The target is a YCII-related domain-containing protein from an uncultured Thermomicrobiales bacterium.

Target sequence: MVLLMEARPSSRIGQDKEGVIGMALFAVVLEFSNDTERRGEVRPAHRQYLATLLEEGKLQQSGPFTDDTGALLIYDAADIAEVQEILSNDPYTPAGIIVGATIKEWNVVISRLEDKDKRP

Starting binder sequence: MSDENIKRVFEVLYRNRDGISQAVQQYIPLVKKMSKEDKEKLYELFKEHGMDLEDEFVRLVFQ

Predicted structure:
């Protein structure tokens, strides 16, 4: 079954009250500290924060890389300063887990992704 | 912030003290939100490593 048939659009684009001013998408690649035990300790708080962002329409998708070195996150934000503020509030940041971040505004031209939280 | 987390934040900032890495960017708003006491603890860590407000990077962190 093709995942696109179950996809839900992000409710943030064109519908977010906080984002009535033009919103943009930002791809963020995080580099994690090699202290995997500490990262595991903070991970529940981090995931709770991401769940809040997802509900607010500020996060579109997130997941760690398969080599466990970091993560990709797709944020919906007004500008790069908002992305930096969102990252500053991530529990991983005050815990020193994020040792690098690359932030790029991007345009989604071709897509098949769906909301994985809605699959079984 | 816990003392352990202040030390961890210092280590990330210190690793990136040349000012080129994007990792510093999200830590600037974090530091701005820190309490006065936590900022003082962070600053003391910089001083223990030979850096103070004469250093341009330290001024960036505490702006």

All structures and outcomes described here are predictions from a structural model, plausible but untested by experiment.

The first round makes two substitutions in the binder's second helix, Q22L and Y27N. The predicted effect is strongly negative. In the starting design, Q22 rests against target T102 and hydrogen-bonds to the backbone of target I103, while Y27 lies on target T93 and bonds to the backbone of T93 and I98. Leucine has no polar side-chain group, and asparagine lacks tyrosine's reach. The variant cannot be placed reliably on the target, and neither substitution can be blamed alone. The starting design remains the running best.

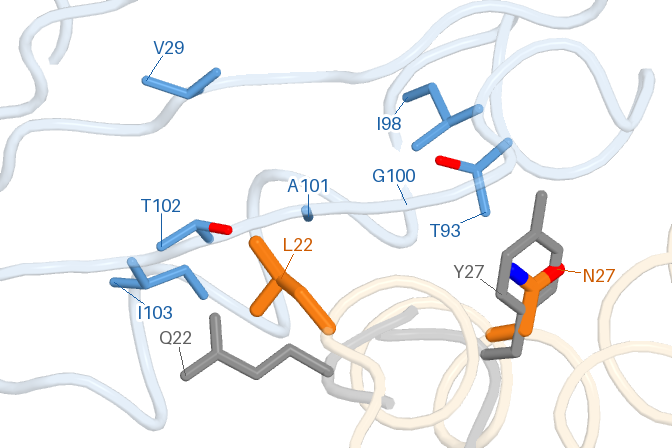
Q22L and Y27N are overlaid on the earlier pose near target T93, I98, T102 and I103, with old side chains gray, new ones orange and target residues blue. Only one of the repeated predictions is pictured each time, with dashes for its possible hydrogen bonds; the discussion ignores those that don't recur across predictions.

Next comes R15L, in the binder's first helix, and the predicted effect is neutral. Arginine forms a salt bridge with target E31 and touches target V99, whereas leucine makes no lasting contact. Elsewhere, a backbone hydrogen bond appears between binder Q26 and target Q84. The salt bridge seems either dispensable or compensated for, and R15 stays.

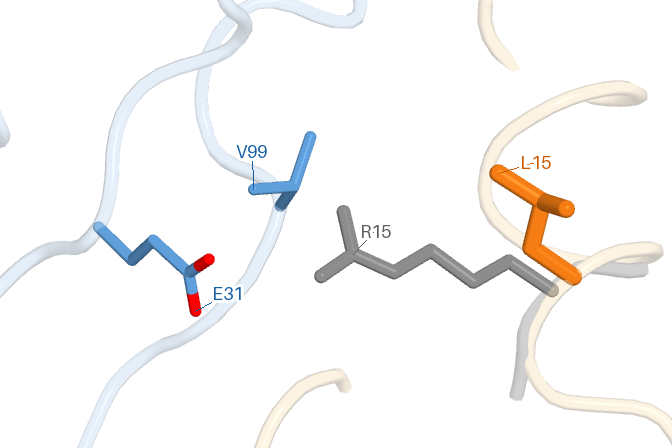
R15L is shown beside target E31 and V99.

Round three tries P29I in the second helix, with a positive predicted effect. Proline touches only target S88, but isoleucine spreads across Q84, E85 and S88 of the same target helix. Binder Q26 also gains contact with target S88 and a hydrogen bond to target T93. The broader packing probably helps, as may restoring the backbone NH that proline lacks. P29I is carried forward.

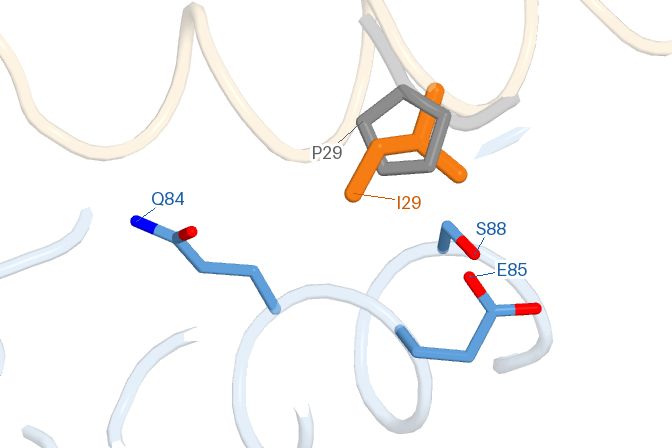
P29I appears with target Q84, E85 and S88.

D55N removes a negative charge from a binder loop. The prediction is essentially unchanged. Neither aspartate nor asparagine keeps any contact with the target, so the interface has little reason to respond. The running best retains D55.

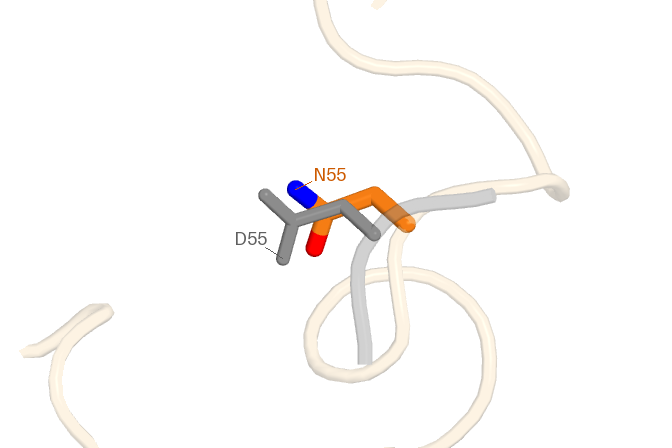
D55N is shown with no target residue near enough to draw.

For L30E, in the second helix, the predicted effect is strongly negative. Leucine sits against target T93 and P94, and so does glutamate, while binder Y27 even adds a contact with target G96. The likely trouble is chemical: a carboxylate pressed against this uncharged patch gives up water without finding a positive partner. Touching the same residues need not mean suiting them, and L30 is kept.

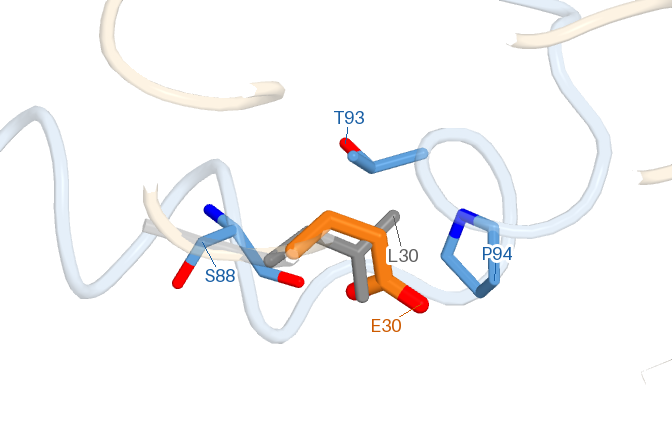
L30E is drawn with target S88, T93 and P94.

Round six places N5V in the first helix. The predicted effect is negative by a wide margin. Asparagine hydrogen-bonds to target R38 and touches target P94; valine keeps only the P94 contact. Binder M1 and V9 also lose touch with P94, and binder R8 loses its salt bridge to target D35. This suggests that N5 helps seat the whole beginning of the helix. The substitution is dropped.

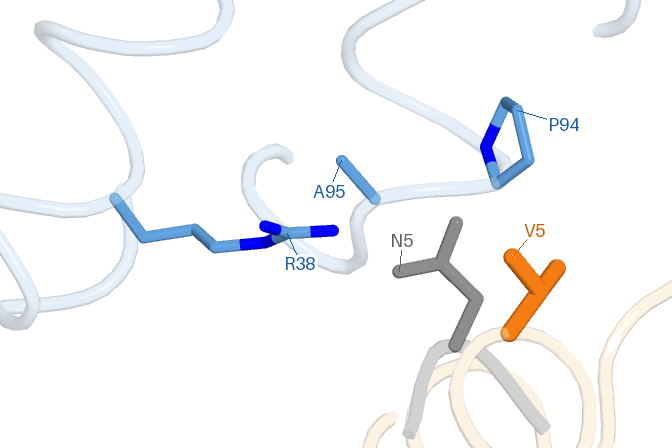
N5V is shown near target R38, P94 and A95.

One turn along that helix, R8K has a neutral predicted effect. Lysine preserves arginine's salt bridge to target D35 and its packing against target R38. It gives up contact with target A95, but also avoids bringing its positive charge close to that of R38. These differences may cancel, or each may matter little. R8 remains.

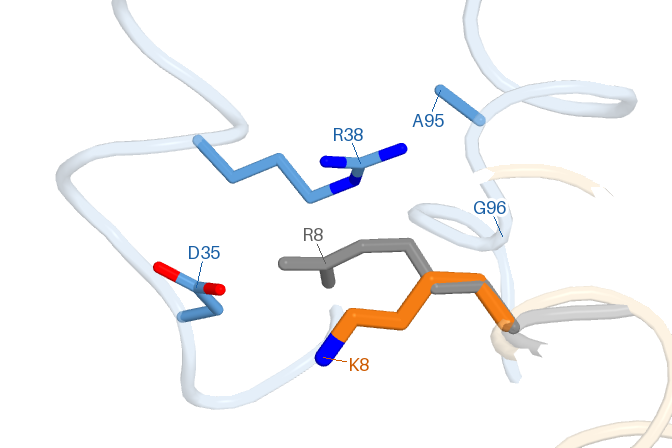
R8K appears alongside target D35, R38, A95 and G96.

Round eight tests Q22R in the second helix, and the predicted effect is negative. In the running best, glutamine contacts target T102 and I103 and hydrogen-bonds to the I103 backbone. Arginine instead lies against target I80 and I103 without that bond. Trading a satisfied amide for a charge beside hydrophobic residues is a plausible cost, and the substitution is set aside.

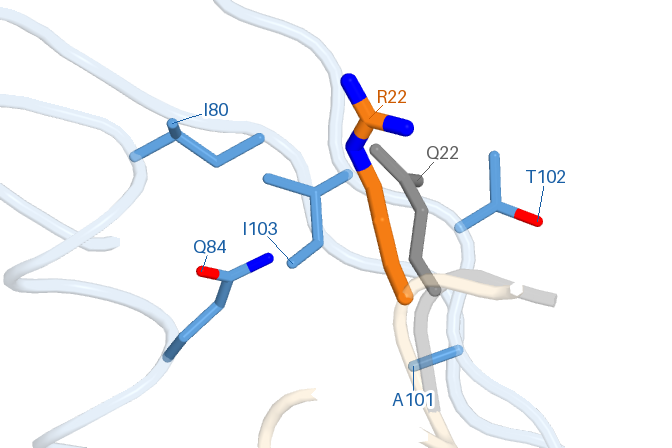
Q22R is drawn among target I80, Q84, T102 and I103.

At the same position, Q22Y also has a negative predicted effect. Tyrosine covers more of the target, reaching I80, A101, T102 and I103, yet it too loses the backbone hydrogen bond. Together, the arginine and tyrosine variants suggest that a well-placed polar bond is worth more here than added bulk. Q22 stays.

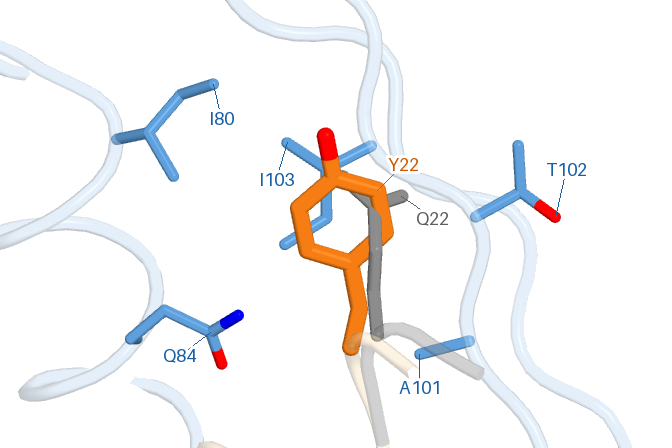
Q22Y is shown with target I80, A101, T102 and I103.

Round ten returns to binder position 30 with L30I. Its predicted effect is negative. Isoleucine still meets target T93 and P94, and binder Q26 gains packing against T93, but binder K33 loses its hydrogen bonds to target S88 and N89. Isoleucine branches closer to the backbone than leucine, which may alter how this end of the helix settles. Shape appears to matter along with hydrophobicity, and leucine is retained.

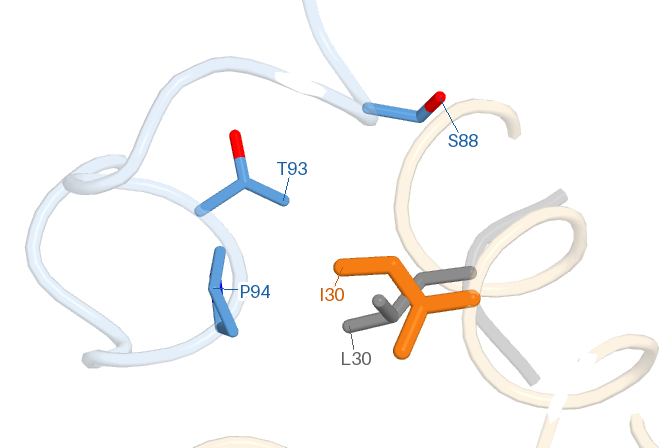
L30I appears next to target S88, T93 and P94.

The next round pairs N16Q in the first helix with A23V in the second. Together they have a positive predicted effect. Alanine touches only target G100, whereas valine extends over I98, V99, G100 and A101. Binder position 16 only grazes target V99, before and after. Meanwhile, binder V12 and R15 lose contact with V99, and R15 loses its salt bridge to target E31. Valine plausibly fills space left by the target's glycine, though the pairing prevents crediting either substitution alone. Both enter the running best.

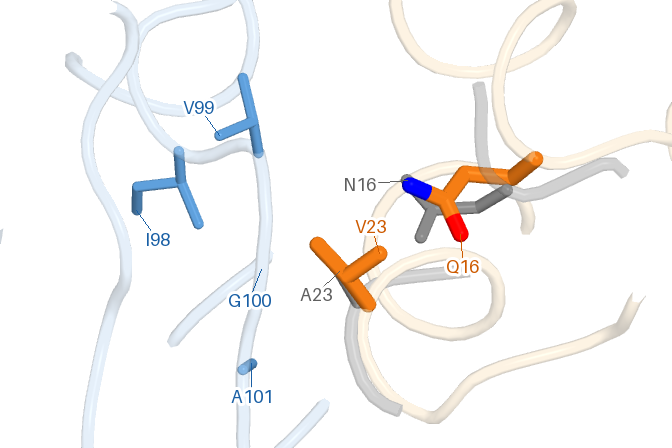
N16Q and A23V are shown with target I98, V99, G100 and A101.

With K33R, in the second helix, the prediction hardly moves. Arginine reproduces lysine's salt bridge to target E85 and its hydrogen bonds to target S88 and N89, adding a bond to the S88 backbone. Elsewhere, binder V12 regains target V99 while binder N5 loses target A95. Either long, positively charged side chain seems to suit this polar patch, and K33 is kept.

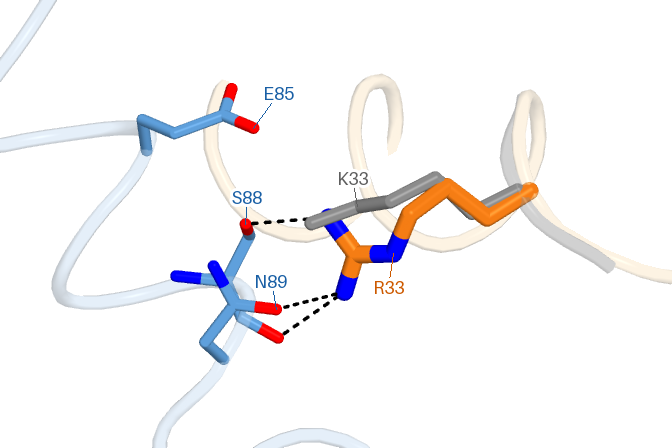
K33R is drawn beside target E85, S88 and N89.

Round thirteen shortens a first-helix side chain through V9A. The predicted effect is strongly negative. Valine presses against target P94, but alanine holds no contact with the target, and a renewed contact between binder V12 and target V99 does not compensate. Covering the nonpolar ring of P94 therefore looks important. V9 stays.

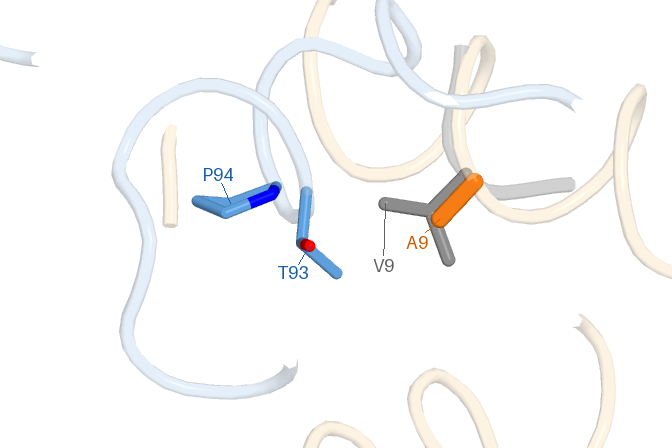
V9A appears with target T93 and P94.

R8F puts an aromatic ring on the first helix, and the predicted effect is large and negative. Arginine pairs with target D35 and lies against target R38 and A95. The phenylalanine variant has no dependable placement, so its contacts cannot be read. Since lysine is tolerated here, losing the positive charge is a reasonable explanation, although the ring's bulk could also interfere. The substitution is discarded.

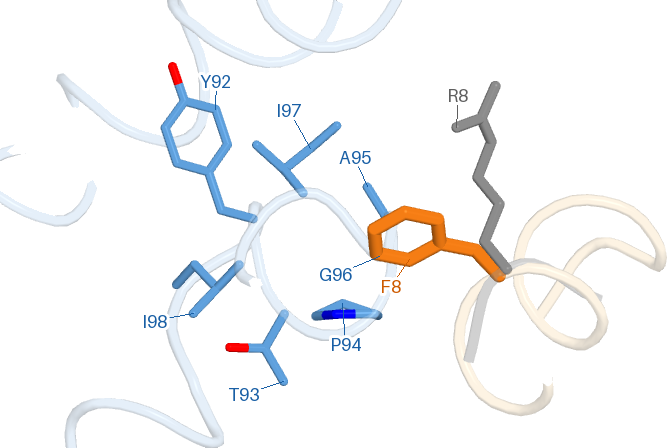
R8F is overlaid on the earlier pose, with target Y92 through I98 drawn.

Round fifteen makes Y27S in the second helix. Here too the predicted effect is strongly negative. Tyrosine rests on target T93 and hydrogen-bonds to the backbone of T93 and I98; with serine, the binder's position becomes uncertain. Serine has a hydroxyl as well, but is probably too short to deliver it and has no ring to pack. Unlike the first round, this one isolates the importance of Y27, which is retained.

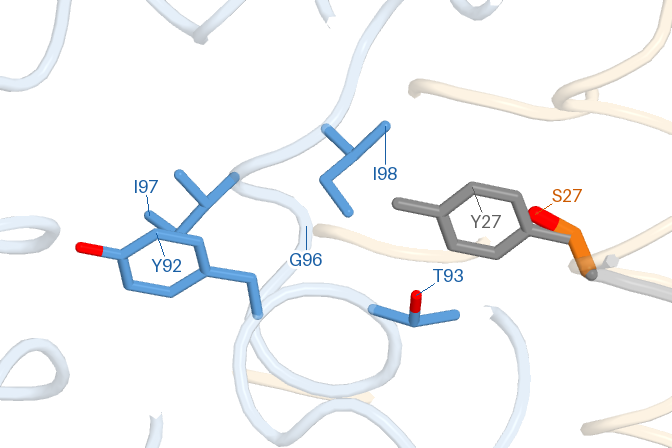
Y27S is shown near target Y92, T93, G96, I97 and I98.

At the neighboring binder position, Q26I has a positive predicted effect. Glutamine contacts target L87 and S88 and hydrogen-bonds to target T93. Isoleucine gives up that bond and nestles against Q84, L87 and S88, where a hydrophobic side chain probably suits the target's leucine better. Nearby contacts rearrange and may contribute. Binder Q22 and Q25 now hydrogen-bond to target Q84, and Q22 touches target A101 while releasing its bond to the I103 backbone. Binder V23 loses target A101, and binder I29 loses target E85. Q26I joins the running best.

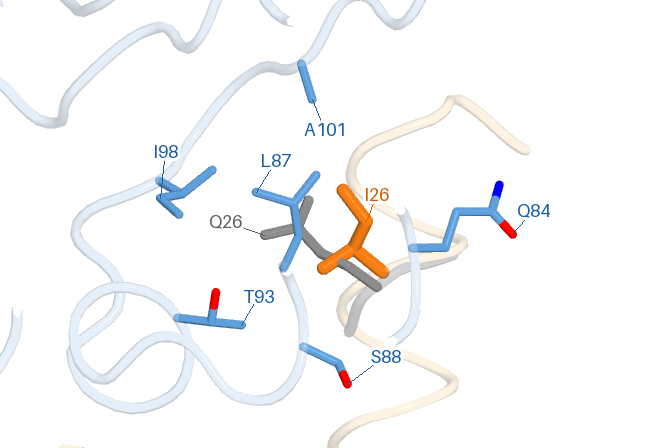
Q26I is drawn with target Q84, L87, S88 and T93.

Round seventeen tries V23M in the second helix, with a strongly negative predicted effect. Valine contacts target I98, V99 and G100, while methionine keeps only V99 and G100. Binder Q16 loses the hydrogen bond it makes to the V99 backbone in the running best, and binder Q22 swings from target Q84 and A101 back to T102 and the I103 backbone. The longer side chain may overfill a shallow site. V23 is kept.

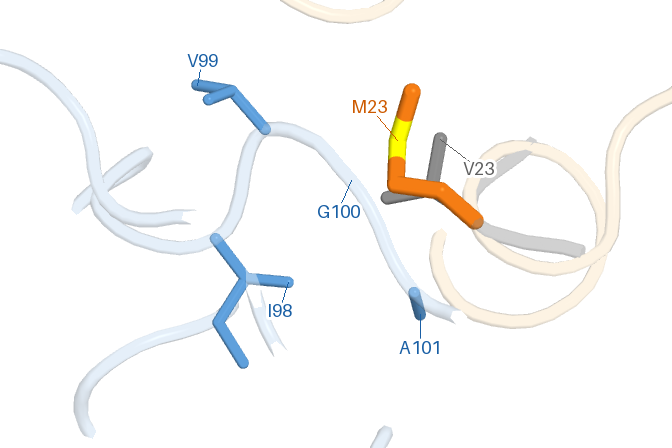
V23M appears beside target I98, V99, G100 and A101.

V12P introduces proline within the first helix. The predicted effect is sharply negative. Valine touches target G96, but proline makes no stable contact, and the binder shifts on the target. Binder M1 and N5 leave target P94, and N5 loses its bond to target R38. Instead, binder L42, L45 and H49 meet target P94, A95 and D35, respectively. Proline interrupts helical hydrogen bonding, so a distorted first helix is a likely cause. The substitution is not adopted.

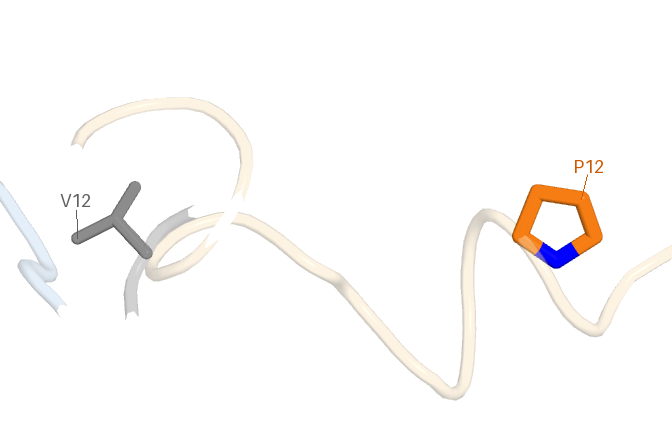
V12P is shown with the old binder overlaid on the new pose and no target residue close enough to draw.

The best design overall carries N16Q, A23V, Q26I and P29I. Their combined predicted effect relative to the start is strongly positive, and the interface is modelled with confidence.

Final binder sequence: MSDENIKRVFEVLYRQRDGISQVVQIYIILVKKMSKEDKEKLYELFKEHGMDLEDEFVRLVFQ

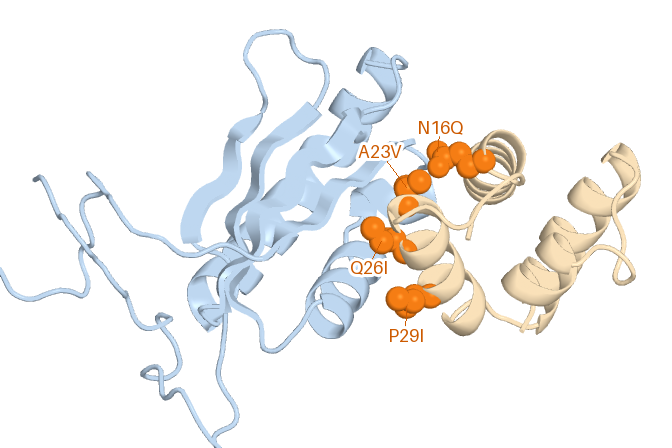
The whole final complex is shown with the target pale blue, the binder pale orange and the side chains that differ from the start as orange spheres.

The predictions favor a binder that covers target T93 and P94 with well-fitted side chains: valine at binder position 9, leucine at 30, and tyrosine at 27, which also reaches the target backbone. Along the second helix, they favor isoleucines at 26 and 29 against the target helix from Q84 to S88. A compact valine at 23 suits the surface around target G100, though its gain over alanine is seen only together with binder Q16.

Around this packing, the preferred polar residues are binder N5 facing target R38, a positive charge at 8 facing target D35, and a hydrogen-bonding glutamine at 22. Lysine and arginine serve about equally at 33, opposite target E85, while binder R15 and D55 appear to matter little. The predictions argue against shrinking positions 9 or 27, enlarging 22, lengthening 23 to methionine, putting glutamate or isoleucine at 30, making 5 or 8 hydrophobic, and placing proline within the first helix.